# Designing a minibinder for a sigma 54 modulation protein

The target, a sigma 54 modulation protein / S30EA ribosomal protein from Pirellulaceae: MMLSTHFGNLEASPSVRSDVEDLLLAAVDRFRSRVRTVKVSVRDVNGPRGGIDKKCRCVVHLKKMAPIVIEDADQNYRNLFNRVAERVSYTLSQKVDRVQKKSRSKKSKGKSSELANRSPA

The starting binder, 83 residues long: SYRERLLRYFYREGDYFSRYFGDREFHRLYIYVTYYIYKYERAAAAAGEEEGAEREAEEAFRNAEELFRELLEVYRALERERQ

Backbone model:
């Protein structure tokens, strides 16, 4: 799985860039074996005086499935990337769940005990 | 080790957690647990080679653990509502 980020006319610190990358990696982590690339572009949509809105386009290229494209905008980086990450993760989980339902043929899942009380072993 | 077991448990139960990704607060918690696990693993790999990496790893793991505990509480509440 490859991740690339492009911050256009946007002045983002190295730490903000790293946090965004980690957040998007986290958003797809559960199904990373099905992901080819995650490409993120971010830019200001206002001029030098009031570049308050940030616009993000995230394209997730998948193995054997149509890509995911999420576009969003917000004044706040954290709000923007939280929402993008959630939309990407949810869309990805839905795509994979559809495929898994098709291949699932076993009995009910092993749920003889509460999930939250399960031992790691 | 305890940390290794906790992380393994988190990943093993992912199918059950994903059941509730339609709940925005639960889904955000799940993403942030994973996010801090990434930060922990990156910092832990750099421990002993970069100044402050061990402290960063400890902080990231504490955050992951705290959020995972909160995730489980919300999960249990969602399970009760479904029943």
């Amino acid at each position: 799985m490859m991740l690339s980020t492009h911050f256009g006319n946007l002045e983002a610190s190295p730490s903000v860039r790293s946090d965004v990358e980690d957040l998007l990696l986290a958003a797809v982590d559960r199904f990373r074996s099905r992901v080819r690339t995650v490409k993120v572009s971010v830019r200001d949509v206002n001029g030098p005086r009031g570049g308050i809105d940030k616009k993000c386009r995230c394209v997730v290229h998948l193995k054997k499935m149509a890509p995911i494209v999420i576009e969003d905008a917000d004044q706040n980086y954290r709000n923007l990337f939280n929402r993008v990450a959630e939309r990407v993760s949810y869309t990805l989980s839905q795509k994979v769940d559809r495929v898994q339902k098709k291949s699932r043929s076993k009995k009910s899942k092993g749920k003889s005990s509460e999930l939250a009380n399960r031992s790691p072993a | 080790s305890y940390r290794e077991r906790l992380l393994r448990y988190f990943y093993r139960e992912g199918d059950y957690f994903s059941r509730y990704f339609g709940d925005r607060e639960f889904h955000r918690l799940y993403i942030y647990v994973t996010y801090y696990i990434y930060k922990y693993e990156r910092a832990a790999a750099a421990a002993g080679e970069e100044e402050g990496a061990e402290r960063e790893a400890e902080e990231a793991f504490r955050n992951a653990e705290e959020l995972f505990r909160e995730l489980l509480e919300v999960y249990r509440a969602l399970e009760r509502e479904r029943q």

The site is a mostly helical face of the target, spanning Asp19 to Arg30 and Asn82 to Ser93. The binder lays its second helix across it, while its first helix reaches toward the target's C-terminal tail.

Every structure here, and every gain, loss or tie in binding, is a computed estimate rather than a measurement. Each design makes one change to the template, the best binder so far, and is compared with it. A change is carried forward only if it does better.

## Alanine in place of Gly14

Q: The backbone of Gly14, in the binder's first helix, hydrogen-bonds to the target's Arg30. Does an alanine variant hold on more tightly?

A: Seemingly not; its predicted grip loosens. Alanine packs against Arg30, but the hydrogen bond goes, and binder Tyr9 stops packing on target Arg118. Even a methyl group may crowd this close approach.

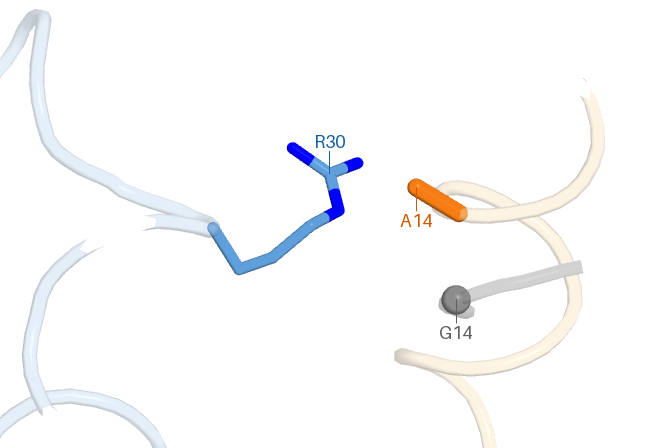
Alanine in place of Gly14 beside target Arg30, with the old residue gray, the new one orange and target residues blue. Only one of the repeated predictions is pictured each time, with dashes for its possible hydrogen bonds; the text counts only contacts that most of the models share.

## Phenylalanine in place of Tyr30

Q: Tyr30, in the binder's second helix, only grazes the target's Arg30. Would phenylalanine help or hurt the interaction?

A: Neither, really, in the prediction. The ring still just brushes Arg30, so the missing hydroxyl probably contributed little. A salt bridge appears between binder Arg24 and target Glu86, without a net gain.

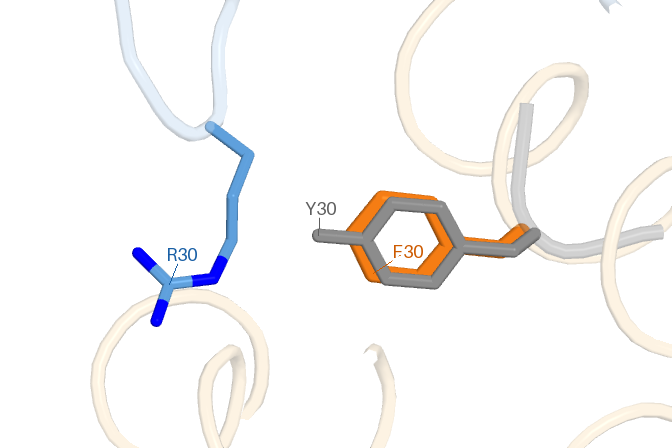
Phenylalanine in place of Tyr30, with target Arg30.

## Phenylalanine in place of Arg5

Q: Arg5, in the binder's first helix, has no lasting contact with the target. Is phenylalanine here likely to strengthen binding?

A: No, it is predicted to weaken it. Phenylalanine finds no steady partner either. Binder Phe21 gains packing on target Arg30, and binder Tyr9 loses it on target Arg118, but the contacts offer no clear explanation.

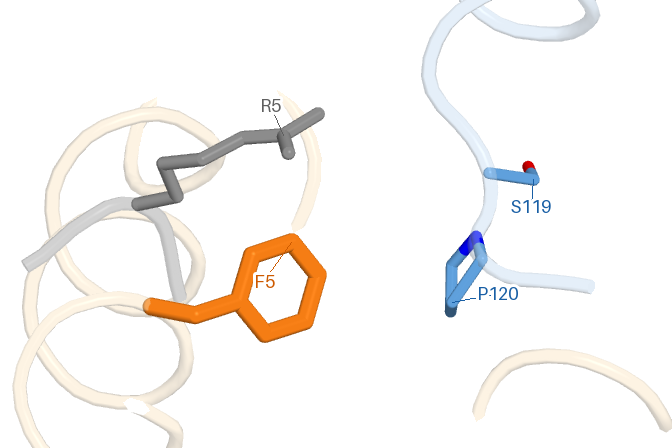
Phenylalanine in place of Arg5, with target Ser119 and Pro120.

## Arginine in place of Tyr9

Q: Tyr9, in the binder's first helix, packs on the target's Arg118, Ser119 and Pro120 and hydrogen-bonds to the Arg118 backbone. Is binding enhanced by arginine?

A: No, modelled binding is essentially unaltered. Arginine keeps none of these contacts, and the binder shifts position. Losing so much at no evident cost suggests that the tail is a weak handhold.

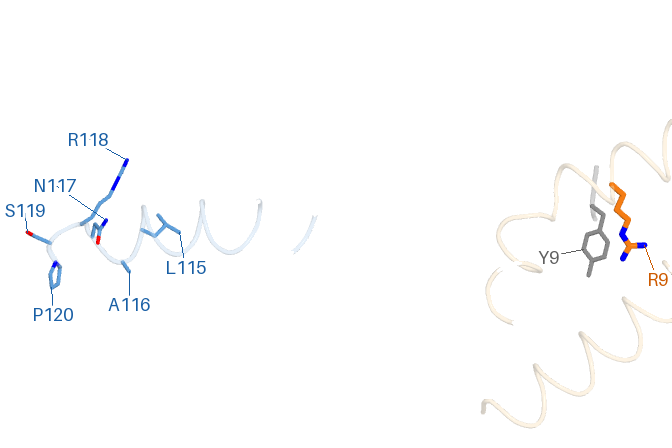
Arginine in place of Tyr9, with target residues Leu115 through Pro120.

## Lysine in place of His27

Q: His27, in the binder's second helix, packs on the target's Glu86, Ser89 and Tyr90 and hydrogen-bonds to Ser89. Does a lysine variant hold on more tightly?

A: Seemingly not; its predicted grip loosens drastically. The binder can no longer be placed with confidence. Although Glu86 offers an opposite charge, a long, charged side chain may fit poorly in a spot partly covered by the interface.

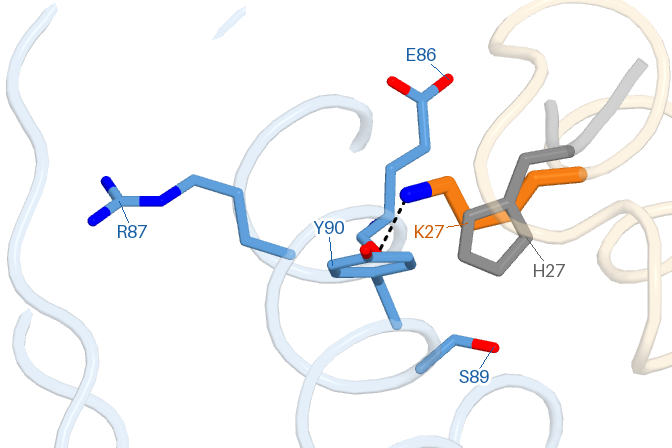
Lysine in place of His27, with target Glu86, Arg87, Ser89 and Tyr90.

## Arginine in place of Glu25

Q: Glu25, in the binder's second helix, makes no steady contact with the target. Would arginine help or hurt?

A: Help, by the prediction, and this design becomes the template. Arg25 has no steady contact either, but binder Arg24 now pairs with target Glu86, while binder Ile31 and Tyr38 gain packing on target Ser89 and Asp22, respectively. The effect looks indirect: reversing a negative charge may suit this acidic site.

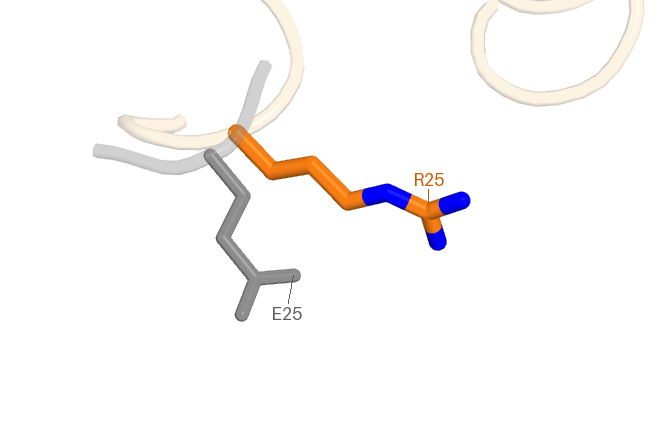
Arginine in place of Glu25, with no target residue near enough to be drawn.

## Lysine in place of Phe21

Q: Phe21, in the loop before the binder's second helix, lightly touches the target's Tyr90 and Ser93. Is lysine likely to strengthen binding?

A: No, predicted binding is much weaker. Lysine packs on target Ser93 and Asp97 and forms a salt bridge with Asp97, while binder Arg24 loses its bridge to target Glu86. New contacts guarantee nothing; the aromatic ring may have been supporting the binder's own loop.

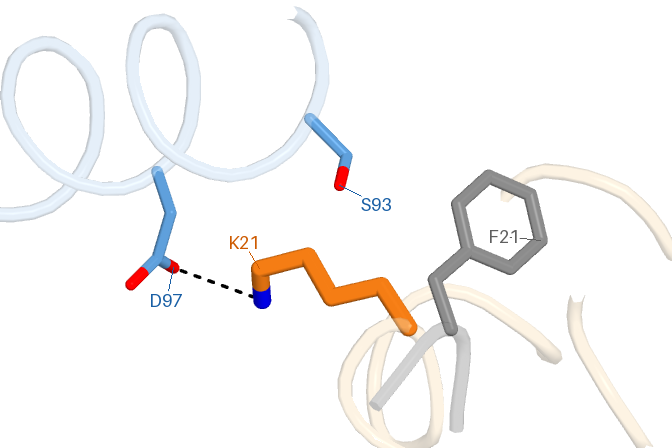
Lysine in place of Phe21, with target Ser93 and Asp97.

## Glutamate in place of Arg28

Q: Arg28, in the binder's second helix, packs on the target's Glu86 and forms a salt bridge with it. Is binding enhanced by glutamate?

A: No, it is greatly diminished in the model. The glutamate hardly reaches Glu86. An attractive pair has become two negative charges, which probably explains the loss.

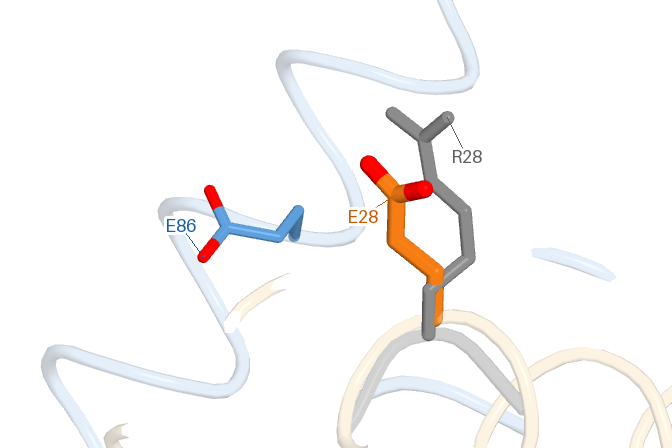
Glutamate in place of Arg28, with target Glu86.

## Tryptophan in place of His27

Q: In the current template, binder His27 packs on the target's Ser89 and Tyr90 and hydrogen-bonds to Ser89. Does a tryptophan variant hold on more tightly?

A: Seemingly not; the computed grip is far looser. As with lysine, no reliable arrangement of the complex emerges. The double ring is probably too bulky for the space against the target's helix.

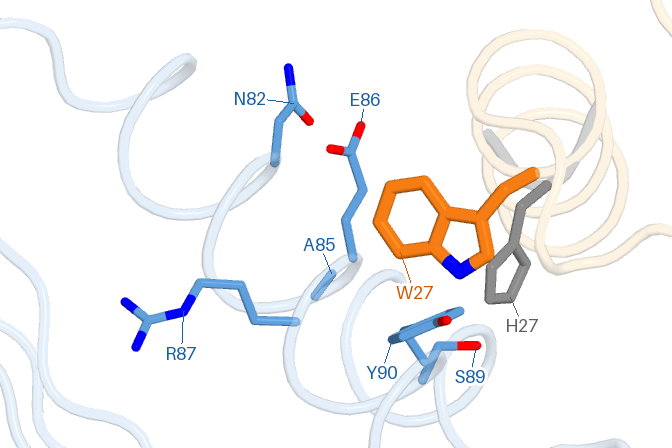
Tryptophan in place of His27, laid onto the template's pose, with target residues including Glu86, Ser89 and Tyr90.

## Tryptophan in place of Glu13

Q: Glu13, in the binder's first helix, forms a salt bridge with the target's Arg118. Would tryptophan help or hurt?

A: Neither, really, as modelled. Tryptophan makes no stable contact, though binder Tyr35 gains a hydrogen bond to target Asp19 and binder Tyr38 packs on target Ala26. Again, a link to the tail appears dispensable.

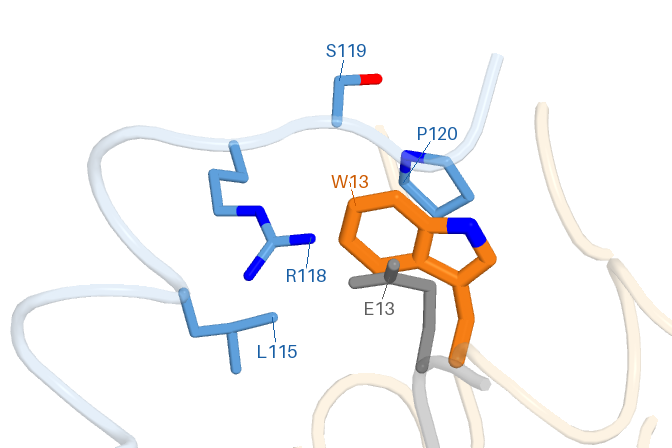
Tryptophan in place of Glu13, with target Leu115, Arg118, Ser119 and Pro120.

## Asparagine in place of Tyr32

Q: Tyr32, in the binder's second helix, packs on the target's Leu23 and Asn82 and hydrogen-bonds to Asn82. Is asparagine likely to strengthen binding?

A: No, a large loss is predicted. Asparagine holds neither partner, the binder moves, and its Ile31 comes off target Glu86. The shorter side chain presumably cannot span the two target helices as tyrosine does.

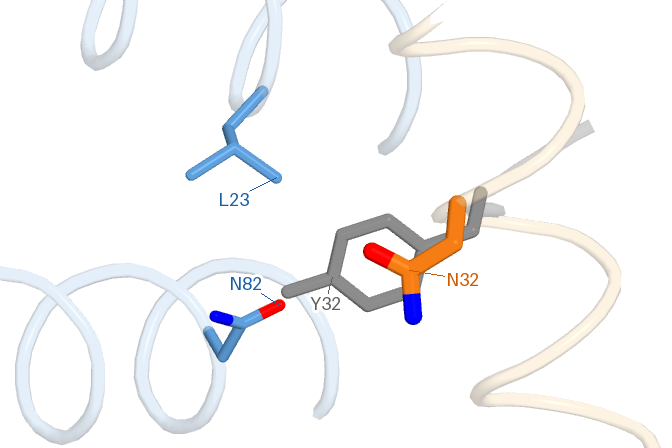
Asparagine in place of Tyr32, with target Leu23 and Asn82.

## Glutamate in place of Tyr16

Q: Tyr16, in the binder's first helix, packs on Glu114 in the target's tail. Is binding enhanced by glutamate?

A: No, computed binding is diminished. Glutamate has no steady contact, and the binder settles differently. Repulsion from Glu114 or lost packing within the binder could be responsible; the contacts do not say which.

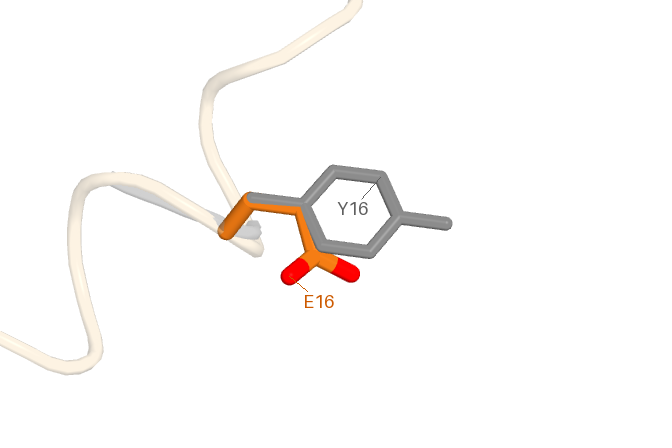
Glutamate in place of Tyr16, with the old binder laid onto the new pose and no target residue close enough to be drawn.

## Arginine in place of Tyr38

Q: Tyr38, in the binder's second helix, packs on the target's Asp22, Leu25 and Asp29 and hydrogen-bonds to Asp29. Does an arginine variant hold on more tightly?

A: Seemingly yes; the predicted grip tightens, and this design becomes the template, keeping Arg25. Arg38 packs on target Ala26 and forms a salt bridge with Asp29. The binder shifts: its Arg28 reaches target Asn82, and its Tyr35 trades packing on target Asp19 for a hydrogen bond. A charged partner probably suits Asp29 better than a hydroxyl does.

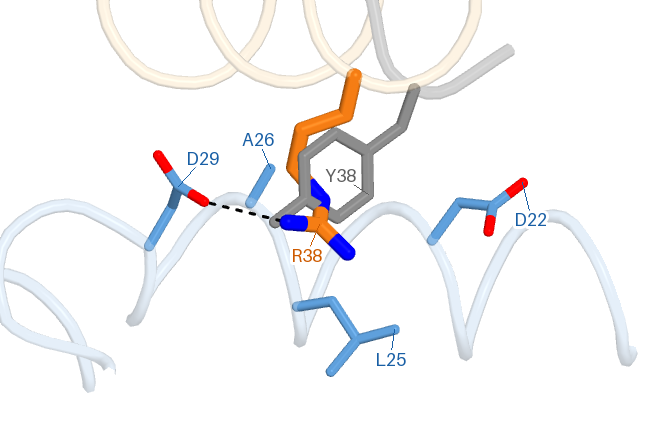
Arginine in place of Tyr38, with target Asp22, Leu25, Ala26 and Asp29.

## Glutamate in place of Thr34

Q: Thr34, in the binder's second helix, packs on the target's Ala26 and Asp29. Would glutamate help or hurt?

A: Hurt, and badly, according to the prediction. The binder's placement becomes uncertain. Glutamate likely needs more room than Ala26 leaves, and it would bring a negative charge up to Asp29.

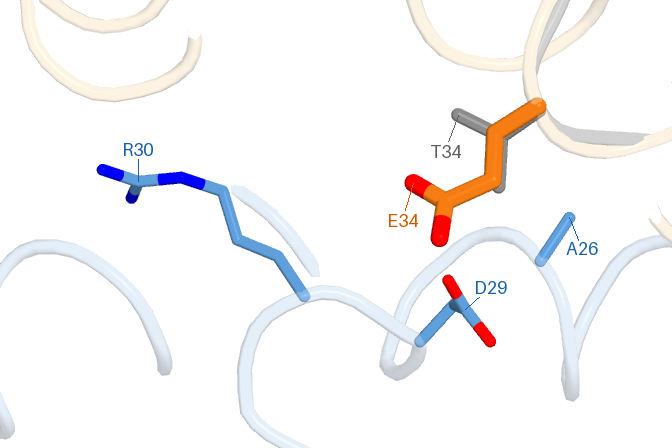
Glutamate in place of Thr34, laid onto the template's pose, with target Ala26, Asp29 and Arg30.

## Leucine in place of His27

Q: Binder His27 still rests on the target's Ser89 and Tyr90, with a hydrogen bond to Ser89. Is leucine likely to strengthen binding?

A: Yes, a gain is predicted, and Leu27 joins Arg25 and Arg38 in the template. Leucine gives up the hydrogen bond but packs on target Glu86 and Tyr90, and binder Ile31 gains contact with target Ala27. Taken with lysine and tryptophan, this suggests a spot for a medium-sized, uncharged side chain, where fit matters more than hydrogen bonding.

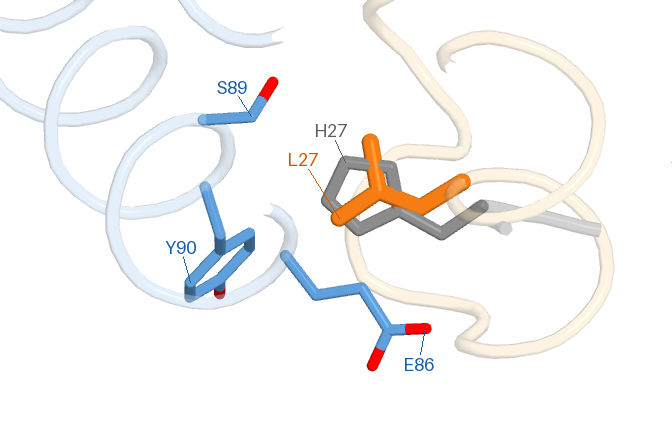
Leucine in place of His27, with target Glu86, Ser89 and Tyr90.

## Histidine in place of Ile31

Q: Ile31, in the binder's second helix, packs on the target's Ala27, Ala85, Glu86 and Ser89. Is binding enhanced by histidine?

A: No, it is severely diminished in the prediction. The model finds no convincing way to seat the binder. A flat, polar ring probably cannot fill the largely nonpolar hollow between the target's helices as isoleucine does.

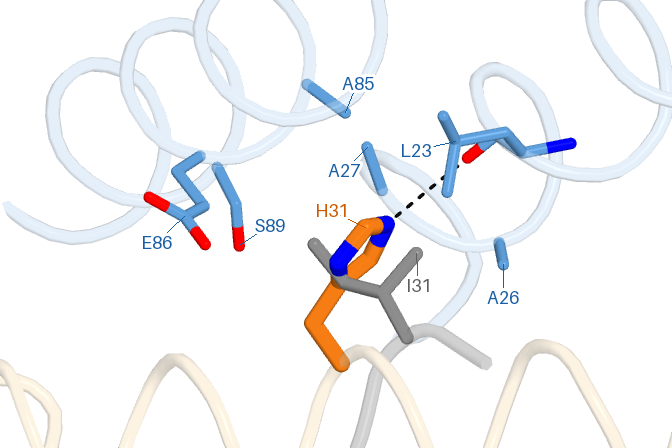
Histidine in place of Ile31, with target Leu23, Ala26, Ala27, Ala85, Glu86 and Ser89.

## Lysine in place of Gly14

Q: Binder Gly14 still makes its backbone hydrogen bond to the target's Arg30. Does a lysine variant hold on more tightly?

A: Seemingly not; the modelled grip loosens. Lysine keeps the bond and packs on Arg30, while binder Arg38 ends up near the like-charged target Arg32. Alanine also loses ground here, so a broken hydrogen bond cannot be the common cause. Perhaps the position favors having no side chain.

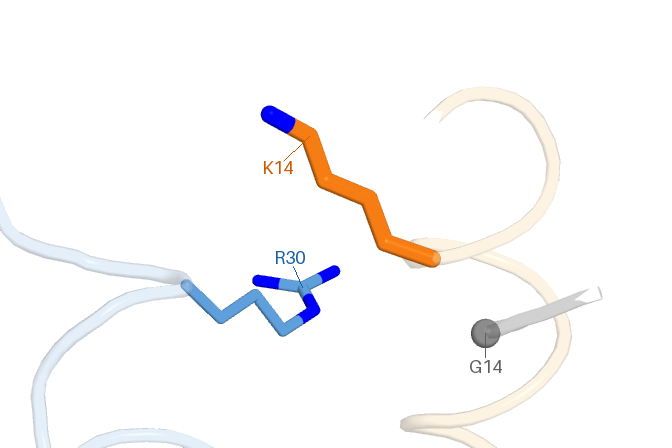
Lysine in place of Gly14, with target Arg30.

## What this target wants from a binder

The best design carries arginine in place of Glu25, leucine in place of His27 and arginine in place of Tyr38. It is predicted to bind far better than the starting binder, with a confidently modelled interface.

Its sequence: SYRERLLRYFYREGDYFSRYFGDRRFLRLYIYVTYYIRKYERAAAAAGEEEGAEREAEEAFRNAEELFRELLEVYRALERERQ

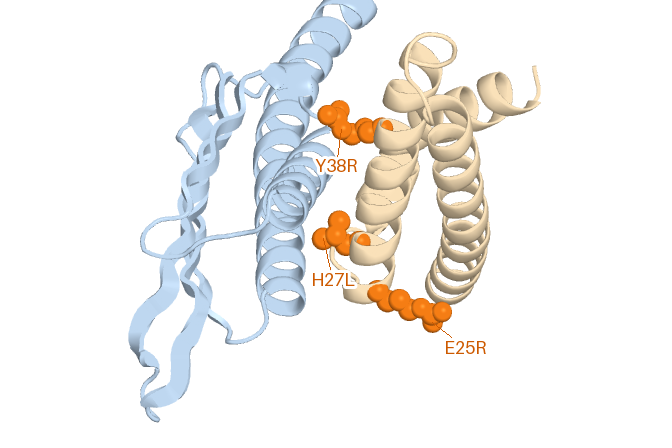
The final complex, with the target pale blue, the binder pale orange and the side chains that differ from the start as orange spheres.

The predictions favor an interface carried by the binder's second helix, with a snug, uncharged center. Binder Ile31 fills the hollow by target Ala27 and Ala85, Leu27 lies against target Tyr90, and compact Thr34 meets target Ala26. Binder Tyr32 supplies the reach to cover target Leu23 and hydrogen-bond to Asn82.

Around that center, they favor positive charges facing the target's acids: binder Arg28 at Glu86 and Arg38 at Asp29, with Arg25 helping indirectly. Binder Arg24 also pairs with Glu86, Lys39 and Arg42 with Asp22, and Tyr35 hydrogen-bonds to Asp19, though these positions go untested. Toward the edge, the predictions favor keeping binder Gly14 beside target Arg30, along with the aromatic Tyr16 and Phe21.

They argue against glutamate at binder positions 28 and 34, charge or bulk at 27, a polar ring at 31 and a short side chain at 32. Contacts from binder positions 9 and 13 to the target's tail appear to add little, and a new salt bridge is no assurance of a better design.